# A nanobody against a gamma-butyrobetaine hydroxylase-like domain

The target is a gamma-butyrobetaine hydroxylase-like N-terminal domain-containing protein from a Planctomycetaceae bacterium. The site considered here consists of β-strands and their adjoining loops.

Target sequence: MPTVEPTQLTRLDDGALRIAWSNGEVRKYTVQELRSRCPCATCRQEAVASDAEMFPVLSVGGQEKLQIVRMTPMGNYAYAIEFSDGHNTGIYSLTLLVSLGEPDQ

Starting nanobody (VHH): QVQLVESGGALVQPGGSLRLSCAASGFTDDFHLIRWYRQAPGKEREWVAGMMSIFEGTSYEDSVKGRFTISRDDARNTVYLQMNSLKPEDTAVYYCNVLNGGNYWGQGTQVTVSS

Backbone model:
């Protein structure tokens, strides 16, 4: 079974991540979605605890816009993503990334 | 169309240094995930180092951290792997890999670390 993997990665003007995948899909990922869907243990625990509240407390009250500040390849299976709020513990597998974002064609 | 040519592989003694080059052509301005892989005899190809150009970030396989450095010279469209403090277990064919509308691989360059 062929592994689905990125064929192109692009930073859009608004800071969003765009990935073209080997299966022909192209998806756009907003920074907010990536931050809210962080798979690290702390974020998974917070997501479970706040299941009844569908509005994360990520808003910064008119301060800085949330951005990706660093993205580090982790072998050939994941990316570590660091955000402008200092959060840097999320390892986003390719399988997770294929399931996130919106079609961008 | 992206084309990649590795060079710089050689026979060196343990503790030595080498710099590998990956000359690239056909790049567009909107890639880039750039990676080095290696394949030792009888083993599967394994990831060594990677760098992102769209968001700053480099990463290394644990056994090469602190010894290997990936870098890029945009003026020459060339990616480098500086390898210091080489060990016999670093012996392998080293491959450059680039994502730019597809996965592209070079032909590989042989590094042999032996006394």
């Amino acid at each position: 079974m062929p592994t689905v993997e990125p064929t192109q990665l692009t930073r859009l003007d608004d800071g969003a991540l765009r990935i073209a995948w080997s299966n022909g899909e192209v998806r756009k990922y907003t920074v907010q979605e990536l931050r809210s869907r962080c798979p690290c243990a702390t974020c998974r625990q917070e997501a479970v605890a706040s299941d009844a509240e569908m509005f994360p407390v990520l808003s910064v009250g008119g301060q800085e816009k949330l951005q990706i500040v660093r993205m580090t390849p982790m072998g050939n299976y994941a990316y570590a993503i660091e955000f402008s709020d200092g959060h840097n513990t999320g390892i986003y597998s390719l399988t997770l990334l294929v399931s996130l974002g919106e079609p961008d064609q | 169309q992206v084309q990649l040519v590795e060079s710089g592989g050689a026979l060196v003694q343990p503790g030595g240094s080498l710099r590998l080059s990956c000359a690239a052509s056909g790049f567009t301005d909107d890639f880039h995930l750039i990676r080095w892989y290696r394949q030792a005899p009888g083993k599967e190809r394994e990831w060594v180092a990677g760098m992102m150009s769209i968001f700053e970030g480099t990463s290394y396989e644990d056994s090469v951290k602190g010894r290997f450095t990936i870098s890029r010279d945009d003026a020459r469209n060339t990616v480098y792997l500086q390898m210091n403090s080489l060990k016999p277990e670093d012996t392998a064919v080293y491959y450059c890999n680039v994502l730019n509308g597809g996965n592209y691989w070079g032909q590989g360059t042989q590094v042999t670390v032996s006394s």

All structures and outcomes here come from computation, not experiment. Residues are numbered sequentially along each chain, not by an antibody scheme. Each mutant is built on and compared with the working design, the best one so far.

## Across the three CDR loops

The R35T+G57I mutant is one to drop, with weaker predicted binding. It removes a positive charge from CDR1 and replaces a flexible CDR2 glycine with a branched side chain. Neither it nor the starting design docks convincingly, so contacts cannot explain the loss.

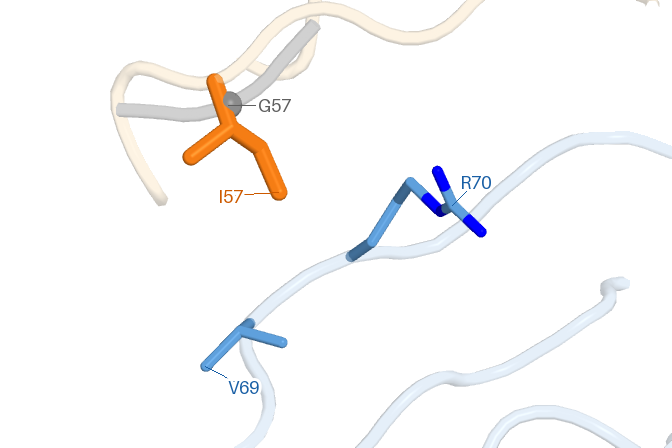
G57I near target Val69 and Arg70, with the old binder laid onto the new pose, the old residue in gray, the new in orange and target residues in blue. Only one of the repeated predictions is pictured each time, with dashes for its possible hydrogen bonds; only those that persist from model to model count as bonds in the text.

Modeling suggests that with I54L+G102N the binder loses affinity. The substitutions move a hydrophobic branch in CDR2 and add an amide to CDR3, but no reliable pose shows which matters.

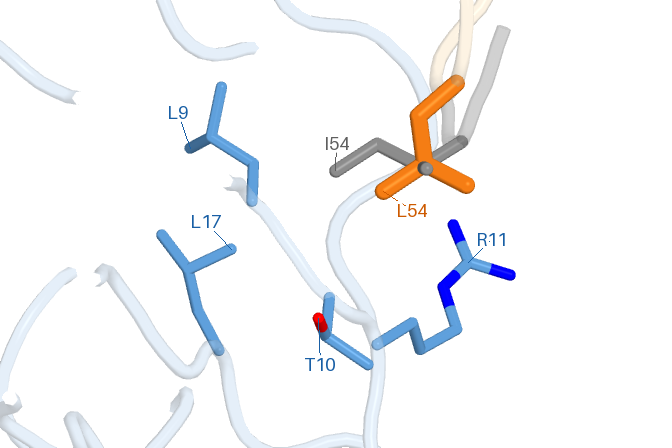
I54L near target Leu9, Thr10, Arg11 and Leu17.

Following L99I, the binder is expected to hold the target about as tightly as before. Ile99 in CDR3 rests against target Pro6 and Thr7, whereas the leucine version cannot be placed with confidence. Without a clear gain, the working design stays unchanged.

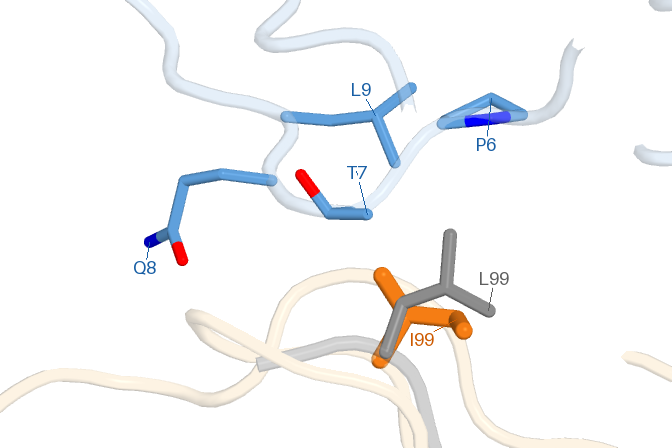
L99I beside target Pro6 through Leu9.

L99R+G101L is likely detrimental to binding. In CDR3, a charge replaces a hydrophobic side chain and a glycine gains bulk. The docking is too uncertain to reveal a cause.

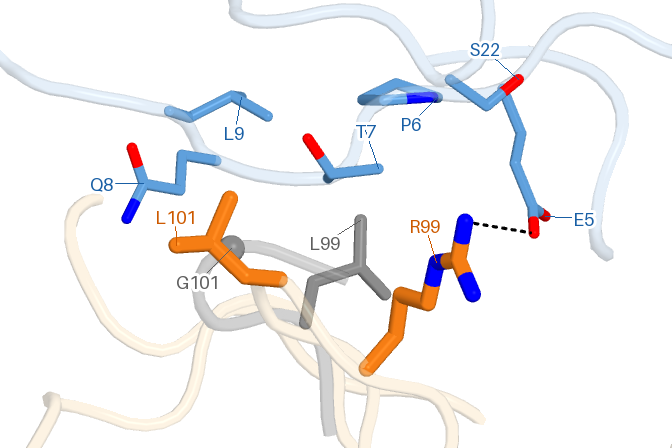
L99R+G101L near target Glu5 through Leu9 and Ser22.

For L33I+E56V+S59L+L99Y, predicted affinity declines. This mutant reshapes a CDR1 side chain, makes CDR2 greasier and puts an aromatic ring in CDR3, yet finds no dependable pose.

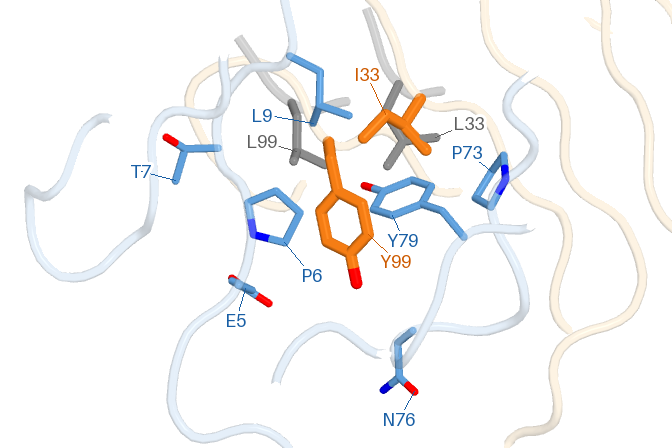
L33I+L99Y with target residues including Pro6, Leu9, Pro73 and Tyr79.

If I54R+N100H is made, binding is likely to be poorer. CDR2 trades a hydrocarbon side chain for a charged one, and CDR3 an amide for an imidazole. Again there are no trustworthy contacts to interpret, and the starting sequence remains the working design.

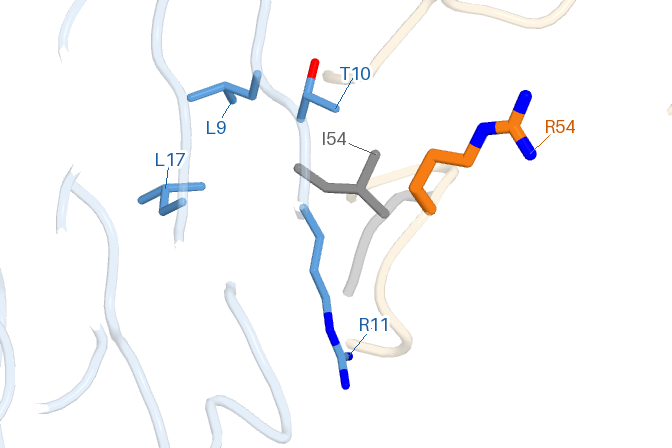
I54R near target Leu9, Thr10, Arg11 and Leu17.

## CDR1 and CDR2 at the target strands

The H32N+L33E mutant is a keeper, predicted to bind better, and becomes the working design. The binder now has a defined pose. In CDR1, Asn32 lies against target Leu9 and hydrogen-bonds to its backbone. Binder Glu33 packs against target Pro73 and Tyr79 and hydrogen-bonds to the tyrosine. Glutamate plausibly suits this spot because its carbon stem can pack while its tip accepts a bond that leucine cannot. The two substitutions share the credit.

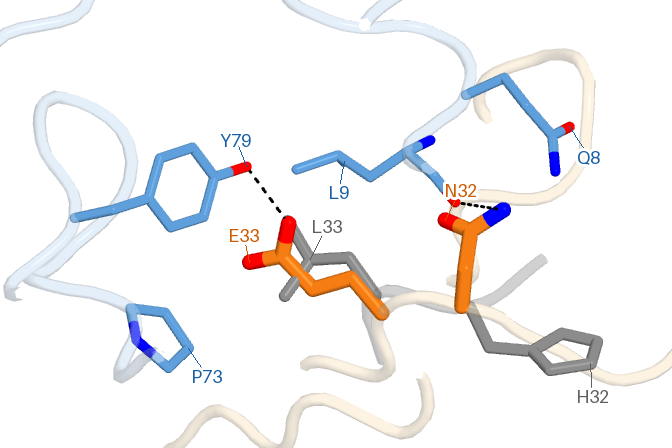
H32N+L33E with target Gln8, Leu9, Pro73 and Tyr79.

Modeling suggests that with E56P the binder gains affinity, so the substitution is carried forward. Glu56 in CDR2 makes a backbone-to-backbone hydrogen bond with target Met71. Proline keeps it and adds packing against target Val69 and Arg70. Binder Arg35 also reaches target Asn76, and binder Met52 reaches target Thr72. The ring may help both by offering nonpolar surface and by holding the loop in a suitable shape.

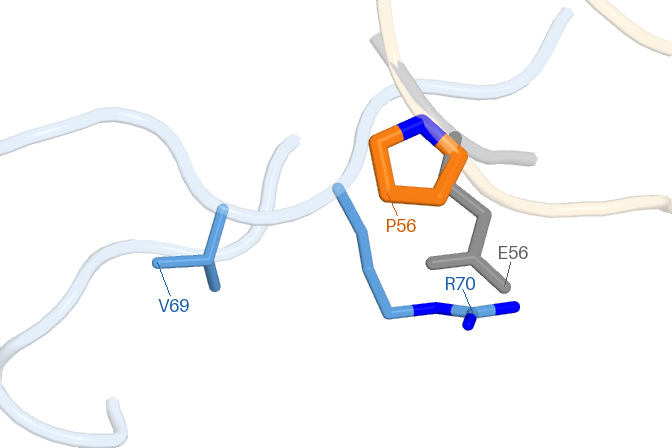
E56P beside target Val69 and Arg70.

## CDR3 and the base and tip of CDR2

Following N100A, the binder is expected to bind less tightly. Asn100 in CDR3 only grazes target Thr7 and Gln8, and alanine makes no lasting contact. The backbone bond between binder Gly101 and target Thr7 also disappears, as do the contacts just gained by binder Arg35 and Met52. In this setting, the asparagine may help position its loop.

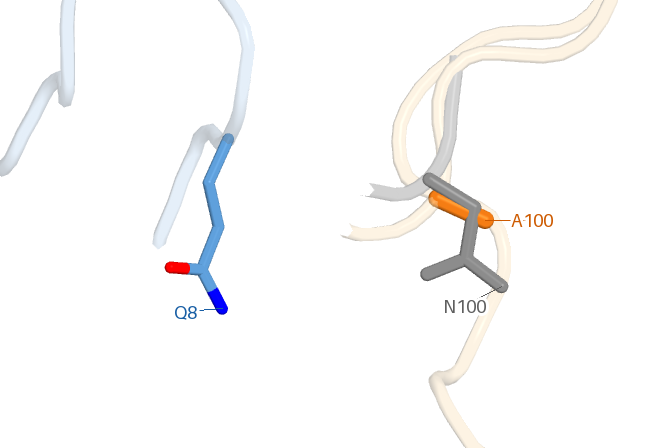
N100A near target Gln8.

G50L+P56L is likely to be severely detrimental to binding. In the working design, binder Gly50 brushes target Pro73, while binder Pro56 engages target Val69 through Met71. The mutant no longer docks reliably. Crowding at the base of CDR2, loss of proline's rigidity, or both could be responsible.

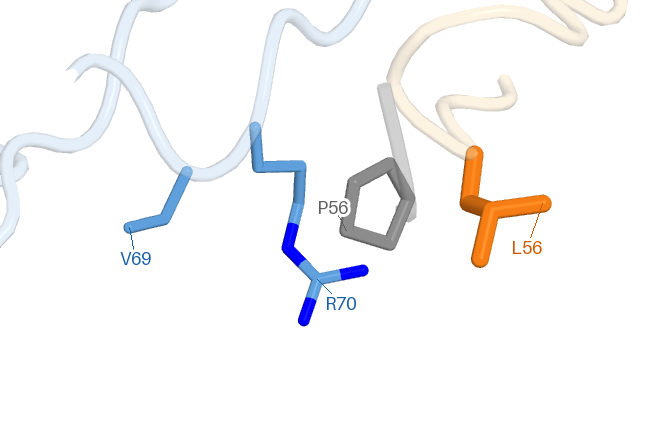
P56L near target Val69 and Arg70.

For L99I+N100A, predicted affinity improves, and both substitutions enter the working design. Binder Ile99 keeps leucine's contacts with target Pro6 and Thr7 and adds Leu9, while binder Ala100 just skims target Thr7. Binder Trp47 and Ser59 gain packing against target Pro73 and Thr72, respectively, and binder Asn103 bonds to the backbone of target Pro6. In exchange, binder Arg35, Met52 and Gly101 lose their respective contacts with target Asn76, Thr72 and Gln8.

Since N100A alone is unfavorable on the same background, isoleucine makes the difference here, perhaps through a closer hydrophobic fit. Yet L99I is neutral in the starting design, so its value depends on the surrounding sequence.

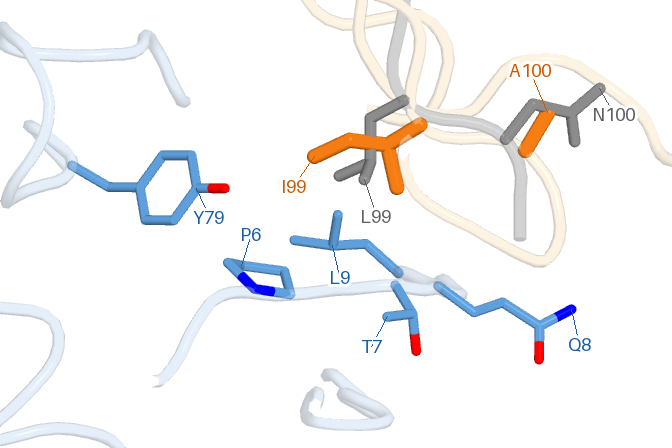
L99I+N100A with target Pro6 through Leu9 and Tyr79.

## Around target Pro73, Met71 and Pro6

If N32K+G50R is made, binding is likely to be far poorer. Binder Lys32 still packs against target Gln8 and Leu9 but lacks asparagine's bond to the Leu9 backbone. Binder Arg50 presses on target Pro73 and bonds to the backbones of target Gly75 and Ala78. Meanwhile, binder Glu33 and Trp47 lose target Pro73, and binder Ile54 loses target Thr10. Arginine may win its contacts by displacing its neighbors, though the lysine could also account for the loss.

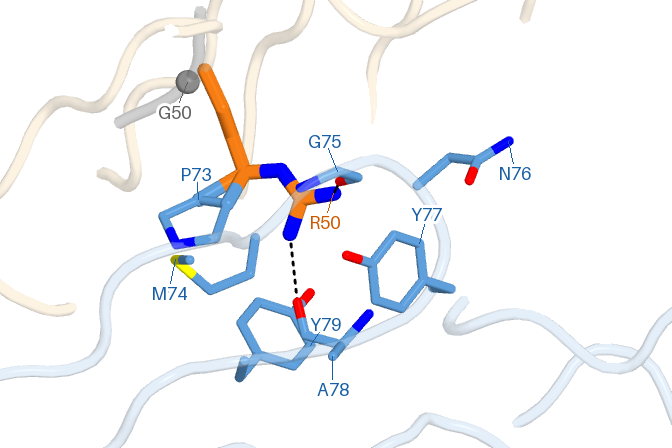
G50R beside target Pro73 through Tyr79.

The M52Y+F55W mutant is one to drop, with much weaker predicted binding. In CDR2, Met52 nestles among target Met71, Pro73 and Tyr79, whereas tyrosine meets Thr72 and Pro73. Binder Trp55 keeps phenylalanine's contacts with target Arg11, Ile68 and Met71, adds Leu17, Val69 and Arg70, and bonds to the Ile68 backbone. Binder Glu33, however, loses target Pro73. The larger side chains may disturb the overall fit despite tryptophan's wider reach.

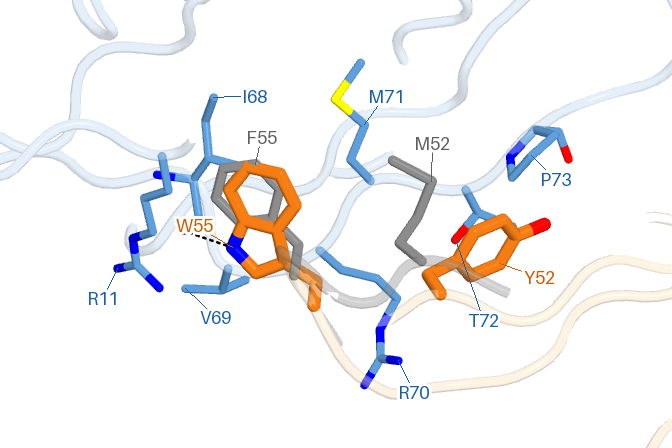
M52Y+F55W with target Arg11 and Ile68 through Pro73.

Modeling suggests that with I99Y the binder loses a great deal of affinity. Isoleucine spans target Pro6, Thr7 and Leu9, but tyrosine retains only Pro6. Binder Trp47 loses target Pro73, and binder Asn103 its bond to target Pro6. New contacts from binder Asn32, Tyr37 and Met52 to target Gln8, Asn76 and Leu9, respectively, do not compensate. This patch appears to prefer a compact aliphatic side chain.

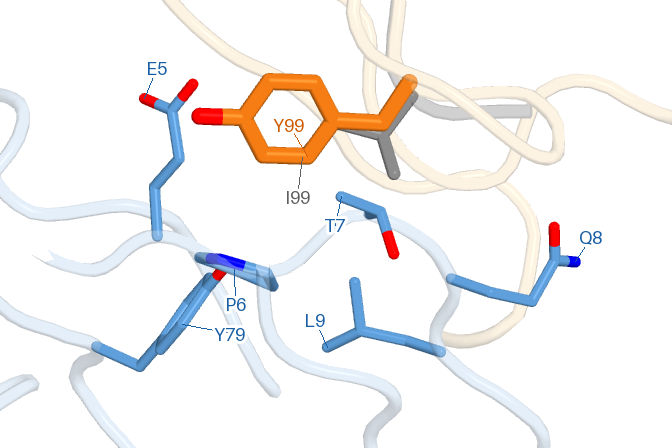
I99Y with target Glu5 through Leu9 and Tyr79.

Following G50A+F55N, the binder is expected to bind less tightly. Binder Ala50 meets target Pro73 more fully than glycine does. Binder Asn55 touches only target Arg70, giving up phenylalanine's contacts with Arg11, Ile68 and Met71. Binder Ser59 also loses target Thr72, and binder Gly102 its backbone bond with target Thr7. Lost aromatic packing is a plausible cause, but the alanine's effect cannot be separated from it.

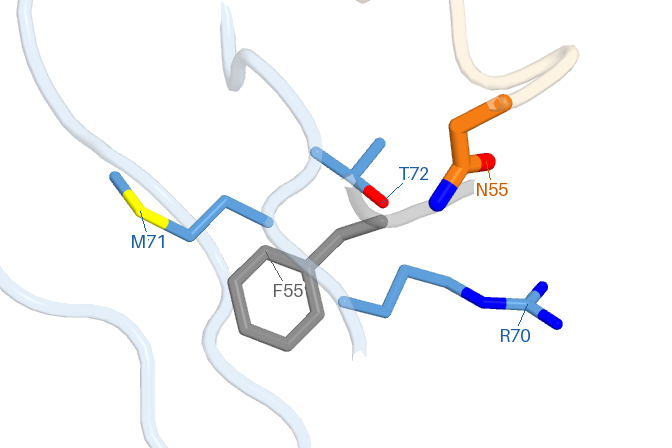
F55N near target Arg70, Met71 and Thr72, with the old binder laid onto the new pose.

D30E+F31I+S53T+T58D is likely beneficial for binding and is carried forward. Binder positions 30 and 31 in CDR1 and 53 in CDR2 make no persistent target contact before or after. Binder Thr58 grazes target Arg70 and Thr72, while Asp58 hydrogen-bonds to Arg70 through its own backbone. Its negative charge may also suit that arginine. Binder Asn103 loses its bond to target Pro6. These contacts only partly explain the gain, and no single substitution can claim it.

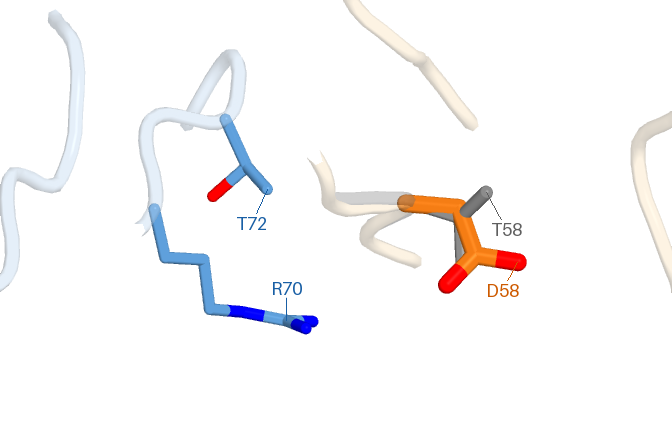
T58D beside target Arg70 and Thr72.

## The whole interface

This last mutant is the best design overall, carrying D30E+F31I+H32N+L33E+S53T+E56P+T58D+L99I+N100A. It is predicted to bind far better than the start, with moderate confidence in the modeled interface.

Final sequence: QVQLVESGGALVQPGGSLRLSCAASGFTDEINEIRWYRQAPGKEREWVAGMMTIFPGDSYEDSVKGRFTISRDDARNTVYLQMNSLKPEDTAVYYCNVIAGGNYWGQGTQVTVSS

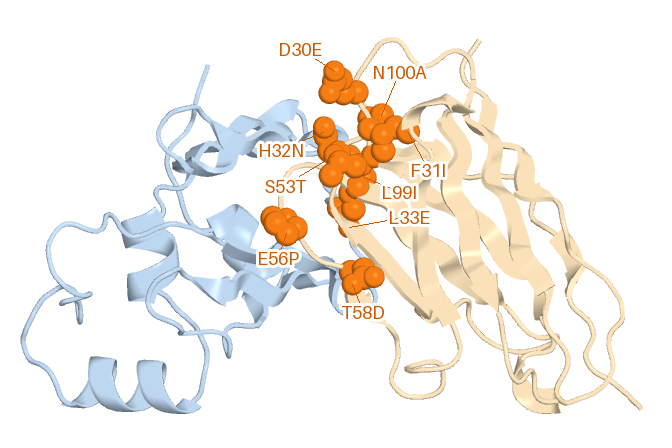
The final complex, with the target in pale blue, the binder in pale orange and side chains that differ from the start as orange spheres.

The predictions favor a binder that engages the target with all three loops. In CDR1, they favor hydrogen-bonding side chains: Asn32 for the backbone of target Leu9, and Glu33 and Arg35 for target Tyr79. In CDR3, they favor compact, hydrophobic Ile99 against target Pro6, Thr7 and Leu9, with binder Gly101 and Gly102 pairing with the target Thr7 backbone.

In CDR2, they favor nonpolar packing: flexible Met52 against target Met71, Pro73 and Tyr79, branched Ile54 against target Leu9 and Thr10, and aromatic Phe55 against target Arg11, Ile68 and Met71. Binder Pro56, Asp58 and Ser59 add hydrogen bonds along target Arg70 through Pro73.

They argue against tyrosine at binder position 99. Less certainly, because these substitutions come in pairs, they also disfavor bulk at binder position 50, lysine at 32, tyrosine at 52, and either a larger ring or a small polar residue at 55.